# Fitting an antibody to a charged, helical face of a DUF7803 protein

How does an antibody hold on to a helical surface where arginines, lysines and acids mingle with aromatic rings? Charged groups are comfortable in water and costly to bury without a partner, while exposed rings are best covered by something of matching shape. A site on a DUF7803 domain-containing protein from Pentapetalae poses both problems at once.

The target sequence: MPLDLAKERASQLESETTTLDRRLILASGIEGAEGFRQRWSLHGRLTDTKKRLEALKQGLENRKNKDNITASIKALTTRKWFFW

The starting antibody Fv: VH: QVQLVQSGAEVKKPGASVKVSCKASGYDIKFYAMHWVRQAPGQGLEWMGTIDPILRTINYAQKFQGRVSMTRDTSTSTVYMELSSLRYEDTAVYYCARLNVYRSDSDSDDDDDDEDYWGQGTLVTVSS VL: QSVLTQPASVSGSPGQSITISCTGTSSDVGALDFLSWYQQHPGKAPKLMIYEATKRASGVSSRFSGSKSGNTASLTISGLQAEDEADYYCFSLASNNIFVFGGGTKLTVL

Predicted complex (target, then binder):
């Protein structure tokens, strides 16, 4: 997955998490079996969304660490040439 | 290959506390609730409470309010249940369990979420 | 006292069908969509048999079936066998994120 697409997807999942959290709060105000059915459905969706977001964030962090190592090596190589 | 392994049997005196551990492997405890269930000798199953990381809630059966504490340590993949002010009637086998109670069933293809996983049980004996 | 009421015992002969009932006594338990049935043999942890009132857990014999009507859920065991002799518990949501077990039913196979 391209980096720009991964960042956009992470933003979408964060927004979805926020929406689902808000809907859970609203459903907690509904009494009885209907409130429970709504919370049950939202719980499953929120679980899946949070799992996907965690996996994607880990992937983005791994790319960032790789890029930082590459940049550090490149900077050390370029500095050698400047002493001439 | 989800597995829940509990700490060993304990003997406690009335008024003491006990802390039972439940080490999870094969899944990430950040995404699943853990239930605690006990069973006194010759008696039925009794739900004690749930720690739910998705709802960010801890709910206890009213009978145990004020005496029970459920916590987790994600770095060791371990969930804990502590019961204080022990009485003779607290003698029981204590189970941790990941129960199939929060999965929406809209024709899901994920077979792992329709299964329960139970620890082996921890006998706590309250005796003078 | 459980808000889920089960008979204390039931019995049947090999090859017969038996039914164990579980009746809710509060409005939250009336949402039996989230009711499970557990089988427990002596000295062992409970085994999930039925979830969401009617769905059979993985590896459970088709002799076991769950149903619901009104505030009552039922576990039916057809073709009764000696190994079915065990304690059976219903388990359900009782109120806002509070769960409860039924009192349990001892099944004796005569």
């Amino acid at each position: 997955m391209p980096l720009d697409l991964a960042k956009e997807r992470a933003s979408q999942l964060e927004s979805e998490t926020t929406t689902l959290d808000r809907r859970l709060i609203l459903a907690s105000g509904i009494e009885g079996a209907e409130g429970f059915r709504q919370r049950w459905s939202l719980h499953g969706r929120l679980t899946d969304t949070k799992k996907r977001l965690e996996a994607l964030k880990q992937g983005l962090e791994n790319r960032k660490n790789k890029d930082n190592i590459t940049a550090s090596i490149k900077a050390l190589t370029t500095r050698k040439w400047f002493f001439w | 290959q989800v597995q829940l392994v509990q700490s060993g049997a304990e003997v406690k005196k009335p008024g003491a506390s006990v802390k039972v551990s439940c080490k999870a492997s094969g899944y990430d405890i950040k995404f699943y609730a853990m239930h605690w269930v006990r069973q006194a000798p010759g008696q039925g199953l009794e739900w004690m409470g749930t720690i739910d990381p998705i709802l960010r809630t801890i709910n206890y059966a009213q009978k145990f309010q004020g005496r029970v504490s459920m916590t987790r340590d994600t770095s060791t993949s371990t969930v804990y249940m502590e019961l204080s002010s022990l009485r003779y009637e607290d003698t029981a086998v204590y189970y941790c369990a990941r129960l199939n109670v929060y999965r929406s069933d809209s024709d899901s293809d994920d077979d792992d979420d329709d299964e329960d996983y139970w620890g082996q049980g921890t006998l706590v004996t309250v005796s003078s | 006292q459980s808000v889920l009421t089960q008979p204390a015992s039931v019995s049947g002969s090999p090859g017969q069908s038996i039914t164990i009932s579980c009746t809710g006594t509060s409005s939250d338990v009336g949402a039996l969509d989230f009711l499970s049935w557990y089988q427990q043999h002596p000295g062992k942890a409970p085994k999930l048999m039925i979830y969401e009132a009617t769905k059979r857990a993985s590896g459970v014999s088709s002799r076991f079936s769950g149903s619901k009507s009104g505030n009552t859920a039922s576990l039916t065991i057809s073709g009764l066998q000696a190994e079915d002799e065990a304690d059976y518990y219903c388990f359900s949501l009782a109120s806002n994120n509070i769960f409860v077990f039924g009192g349990g039913t001892k099944l004796t196979v005569l």

The structures and verdicts here all come from computation, and no experiment backs them. Heavy-chain residues carry the prefix H:, light-chain residues L:, and target residues none, with numbering sequential along each chain. A script chooses the edits, and each mutant is built on the running best and compared with it.

## CDR-H3 and the middle of the site

What happens with H:D105→Y + H:D114→N + L:A53→G, two edits in CDR-H3 and one in CDR-L2? The trio is predicted to strengthen binding and becomes the running best. None of the old residues keeps a lasting contact, and of the new ones only H:Y105 does, lying against G44 and R45. Glycine leaves room on a helix for a flat ring, which makes the tyrosine a plausible contributor, though the three edits share the credit.

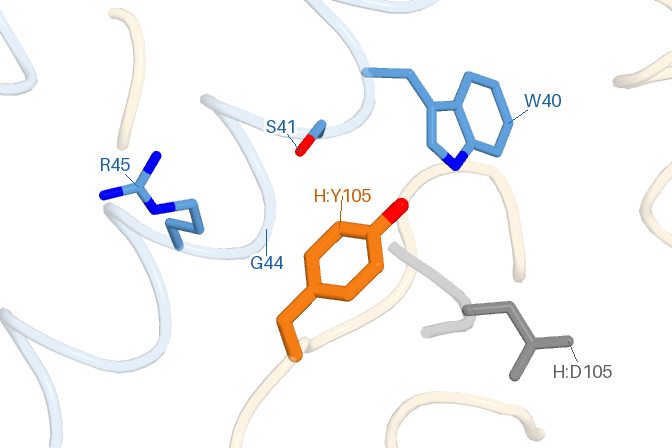
H:D105→Y near W40, S41, G44 and R45, with the old binder laid onto the new pose, the old side chain gray, the new one orange and target residues blue. Throughout, dashed lines are the polar contacts of just the one model drawn; a bond that most other predictions lack is treated as absent in the text.

How does H:Y102→V fare in the same loop? Predicted affinity is lower, and the edit is dropped. The tyrosine rests against W40 and H43, whereas the valine mutant cannot be placed with confidence. A short, branched side chain probably cannot span those two rings.

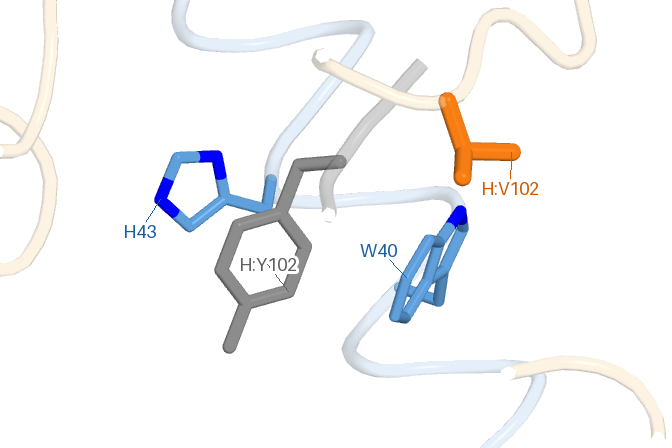
H:Y102→V beside W40 and H43, with the mutant laid onto the earlier pose.

## The flanks, CDR-L1 and CDR-H1

What does L:D28→L do in CDR-L1? It is about level by the score, so the running best stands. The aspartate only grazes G32, and leucine finds no regular partner, suggesting that little is at stake here in this design.

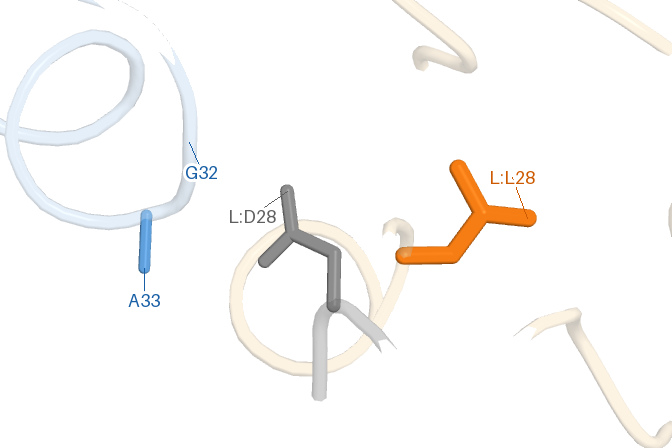
L:D28→L near G32 and A33.

And H:K30→N, over in CDR-H1? This edit is predicted to weaken binding and is discarded. The lysine forms a salt bridge with E54, while the mutant's placement is uncertain. Asparagine is shorter and neutral, so it cannot supply the same charge pair.

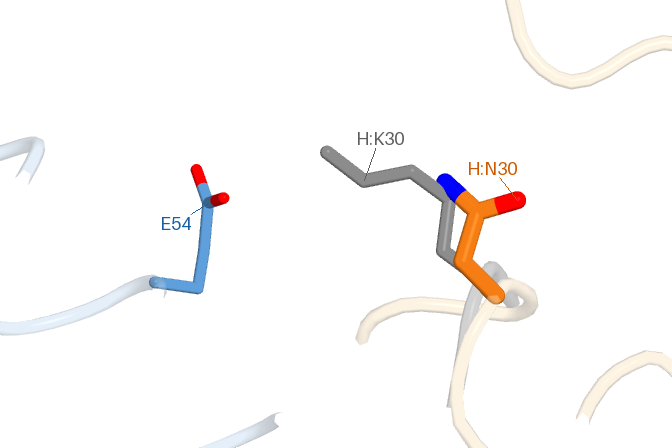
H:K30→N beside E54.

What comes of H:Y32→L + H:I54→T + L:D28→E, spread over three loops? The mutant is far inferior by the score and is set aside. In the running best, H:Y32 leans on K51 and hydrogen bonds to it, and L:D28 skims G32. H:I54, in CDR-H2, nestles among H43, L46 and T47 and makes a backbone hydrogen bond with K50. No dependable pose emerges for the mutant, and this comparison cannot divide the blame.

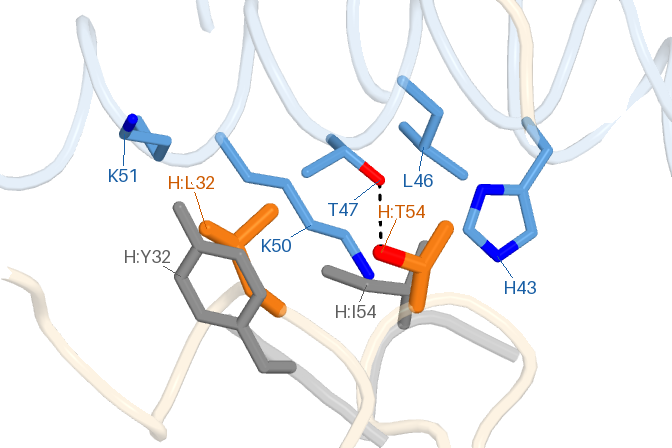
H:I54→T and H:Y32→L with H43, L46, T47, K50 and K51.

What about H:Y32→L alone? Predicted affinity is much lower, so the tyrosine stays. The pose is again unreliable, and this edit is enough to account for the preceding result. Tyrosine offers K51 both a ring face and a hydrogen-bonding hydroxyl, and leucine has neither.

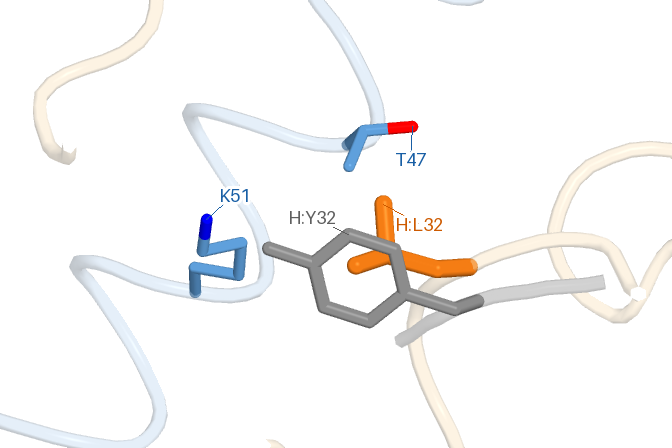
H:Y32→L near T47 and K51.

Where does H:K30→T + H:F31→T + L:L93→I lead? It is predicted to weaken binding and is not kept. H:T30 gives up the E54 salt bridge. H:F31 lies across K50, K51 and E54, but its replacement only brushes T47. In CDR-L3, isoleucine keeps the leucine's contact with F36 and loses W40. The pose moves and H:I54 gains contact with K50, apparently too little to offset the combined losses.

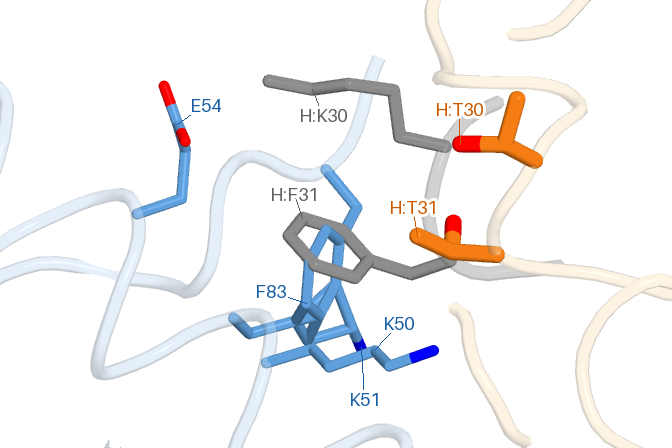
H:F31→T and H:K30→T with K50, K51 and E54.

## Across the heavy-chain loops

How does H:Y102→N compare with the running best? It is inferior by the score, and tyrosine is retained. Asparagine still meets W40 but not H43, the antibody shifts, and H:D52 also stops nestling against H43. As with valine, the likely trouble is a side chain too small to cover both rings.

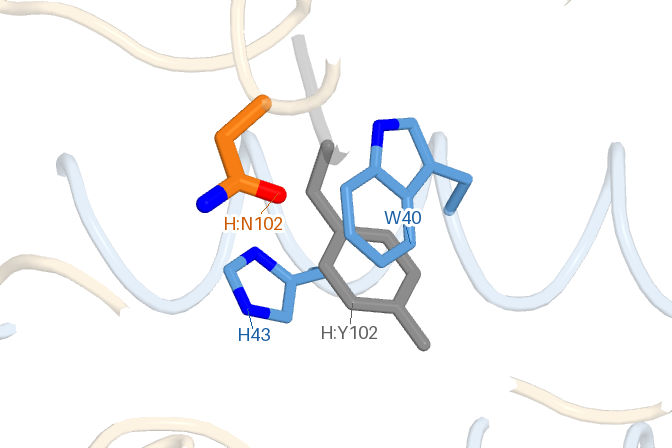
H:Y102→N beside W40 and H43.

What follows from H:L55→N + H:S104→N + H:S106→G, in CDR-H2 and CDR-H3? Predicted affinity is essentially unchanged, and the edits are not adopted. H:N55 touches L24 and H43 just as leucine does. Position H:104 trades a glancing contact with G44 for a firmer one with W40, while H:106 loses its hydrogen bond and packing with D48. Gain and loss may cancel, or each may be minor.

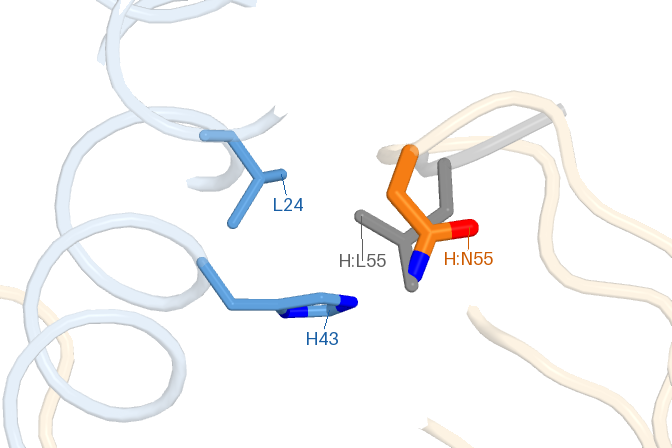
H:L55→N beside L24 and H43.

What is the effect of H:F31→W, a larger ring in CDR-H1? The edit is predicted to weaken binding, so phenylalanine remains. Both rings lie along K50, K51 and E54, and the local contacts do not explain the difference. H:D52 does lose its packing against H43, hinting that the extra bulk disturbs the neighboring loop.

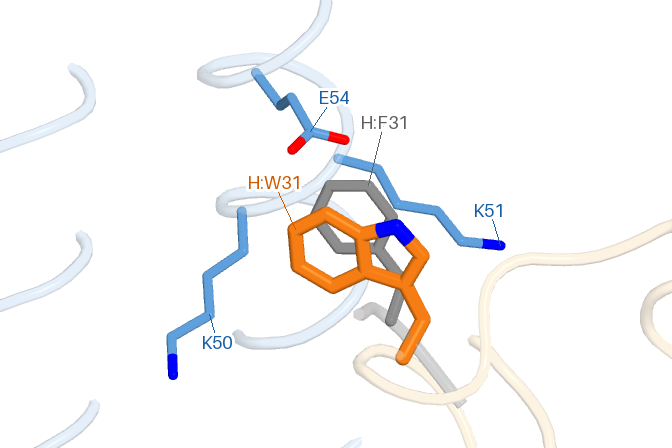
H:F31→W against K50, K51 and E54.

How does H:F31→L + H:Y105→M + H:D107→V turn out? Predicted affinity is far lower, and the mutant is rejected. It removes the ring over K50, K51 and E54, the ring over G44 and R45, and an acid just within reach of R52. With no trustworthy pose and no edit isolated, the loss of two flat surfaces is only a plausible cause.

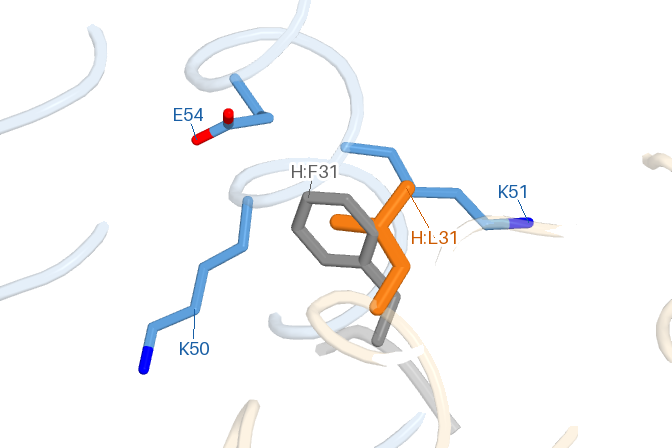
H:F31→L near K50, K51 and E54.

What does H:E115→F bring, near the end of CDR-H3? It is superior by the score and joins the running best. Neither residue keeps contact with the target, so the effect looks indirect. H:Y105 gains a hydrogen bond to S41 and contact with D48, while L:N96 loses its hydrogen bond to R39. Removing a charge from this very acidic loop may help it settle differently.

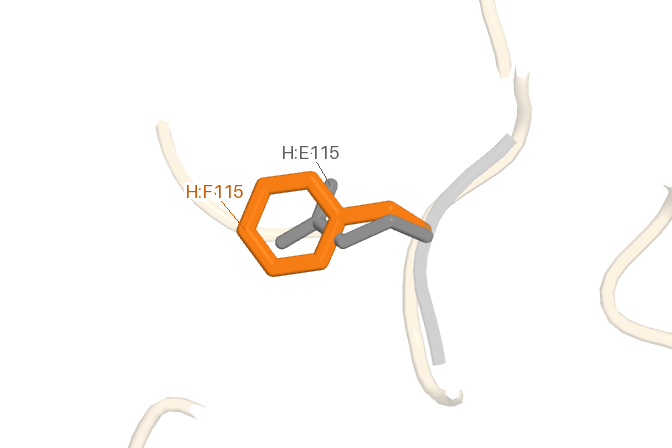
H:E115→F, with no target residue close enough to draw.

## The light chain and neighboring CDR-H3

How does L:A31→Y play out in CDR-L1? It is predicted to strengthen binding greatly and is carried forward. The alanine touches F36, whereas the tyrosine lies over G32 and A33, small residues that let a ring approach the backbone. Elsewhere H:Y102 picks up F36, H:R103 meets S41, and L:N96 hydrogen bonds to the backbone of S28. The benefit seems to spread across both chains.

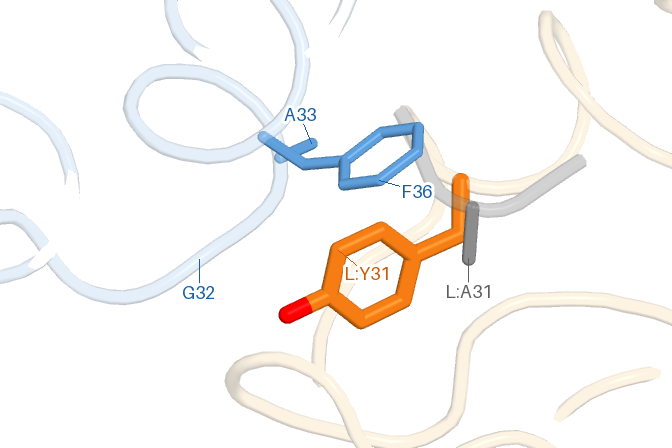
L:A31→Y with G32, A33 and F36.

What happens under H:Y105→S? The mutant is far inferior by the score, and tyrosine keeps its place. Its hydrogen bond to S41 and contacts with G44, R45 and D48 dwindle to serine's faint touch on G44. H:R103 loses both S41 and a backbone hydrogen bond with W40, and H:D107 loses its salt bridge to R52, although L:F99 gains F36. The ring appears to anchor this whole stretch of loop.

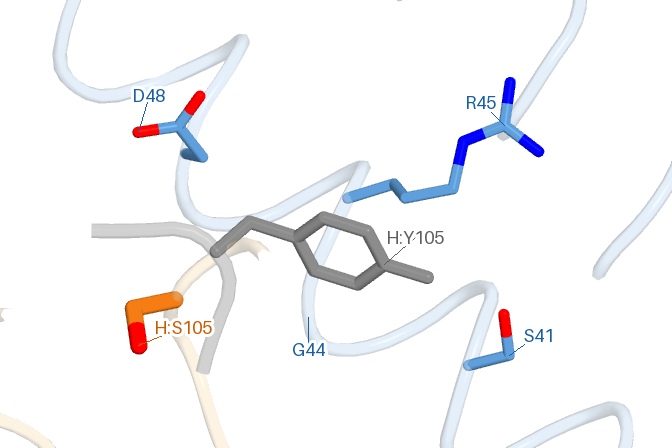
H:Y105→S with S41, G44, R45 and D48.

What does L:L93→R do in CDR-L3? Predicted affinity falls sharply, and the edit goes no further. Arginine still touches F36, as leucine does, but brings a positive charge close to R39. Repulsion may explain why contacts also lapse between H:Y102 and R39, H:Y32 and K51, and L:D28 and G32.

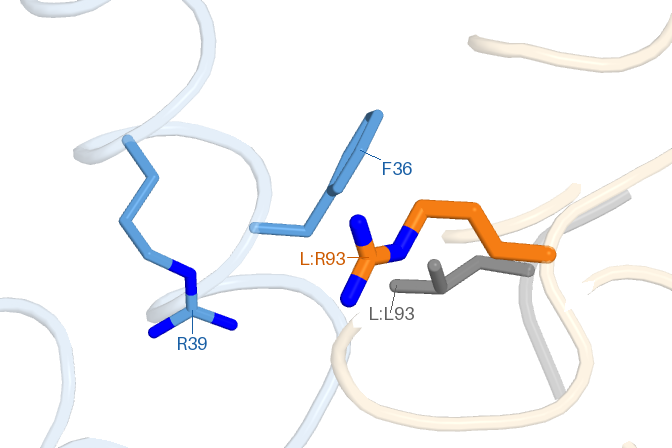
L:L93→R near F36 and R39.

What is the verdict on H:G26→Y + L:G30→K + L:N97→G? Together they are predicted to weaken binding severely, and none is kept. Position H:26 stays clear of the target, L:30 goes from grazing A33 and R37 to grazing only A33, and L:97 loses a slight touch on R39. These small changes explain little, but packing also disappears between H:Y32 and K51, H:D52 and H43, and H:Y102 and F36. Replacing two glycines and adding another could reshape the loops.

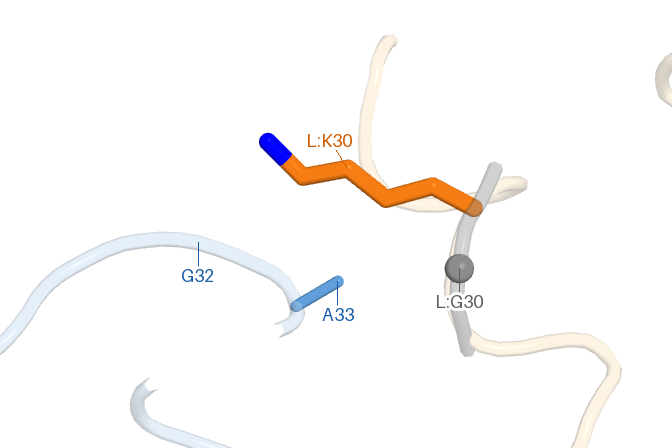
L:G30→K near G32 and A33, with the old binder laid onto the new pose.

Where does H:Y102→I land? It is much inferior by the score and is left behind. The tyrosine now touches F36, R39, W40 and H43, of which isoleucine keeps only W40. L:F34 gains A33, but H:R103 loses its S41 contact and backbone hydrogen bond with W40, and H:D52 no longer rests against H43. Taken with valine and asparagine, this suggests that the ring's breadth matters more than hydrophobicity alone.

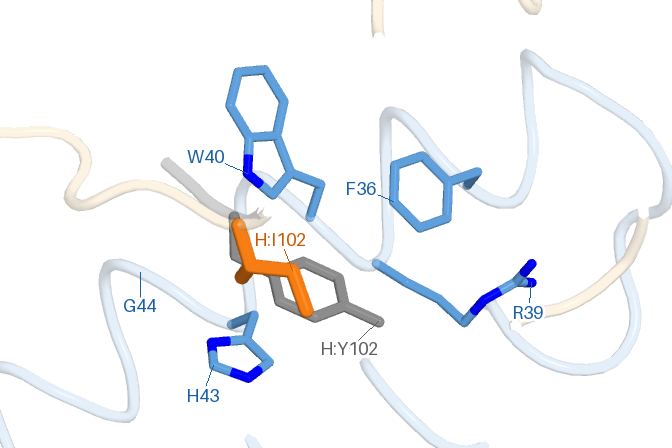
H:Y102→I with F36, R39, W40, H43 and G44.

How does L:D33→Q fare in CDR-L1? Predicted affinity is lower, so aspartate stays. Its salt bridge with R37 gives way to a marginal contact, and L:D28 loses its hold on G32 and A33. A neutral amide is evidently a poor substitute for the charge.

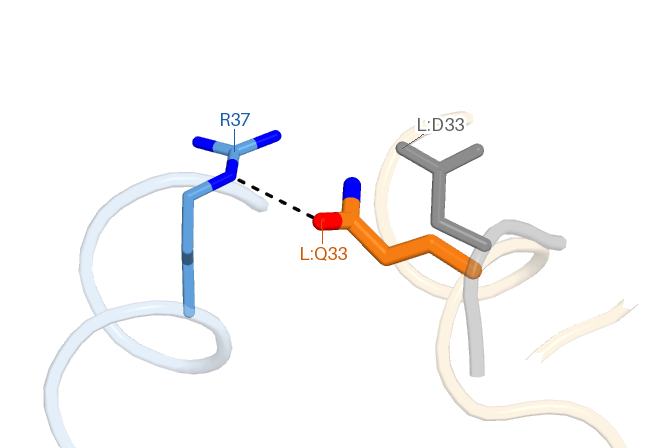
L:D33→Q beside R37.

## The whole interface

The best design overall carries H:D105→Y + H:D114→N + H:E115→F + L:A31→Y + L:A53→G. Its predicted affinity is far higher than the starting design's, and its interface is modelled with confidence.

Its sequence: VH: QVQLVQSGAEVKKPGASVKVSCKASGYDIKFYAMHWVRQAPGQGLEWMGTIDPILRTINYAQKFQGRVSMTRDTSTSTVYMELSSLRYEDTAVYYCARLNVYRSYSDSDDDDDNFDYWGQGTLVTVSS VL: QSVLTQPASVSGSPGQSITISCTGTSSDVGYLDFLSWYQQHPGKAPKLMIYEGTKRASGVSSRFSGSKSGNTASLTISGLQAEDEADYYCFSLASNNIFVFGGGTKLTVL

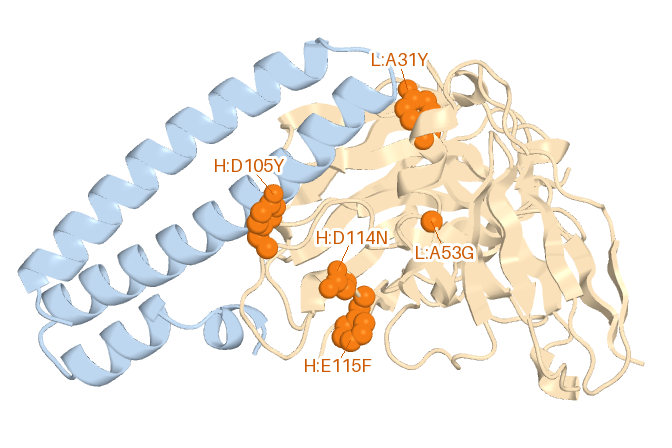
The final complex, with the target pale blue, the binder pale orange and side chains that differ from the start as orange spheres.

Above all, the predictions favor well-placed aromatic rings. Tyrosine suits H:102 amid F36, R39, W40 and H43, H:105 over G44, L:31 over G32 and A33, and H:32 beside K51. At H:31, phenylalanine is preferred to the bulkier tryptophan. H:I54, L:F34 and L:L93 add nonpolar packing, though their individual worth is less well tested.

Around these rings, the predictions favor complementary charges: lysine at H:30 for E54 and aspartate at L:33 for R37. The final model also pairs H:R56 with D21, H:D107 with R52 and H:D113 with K51. Away from the target, phenylalanine is favored over glutamate at H:115.

The changes to avoid are shrinking the tyrosines at H:32, H:102 or H:105, neutralizing H:K30 or L:D33, and placing a positive charge at L:93, next to R39.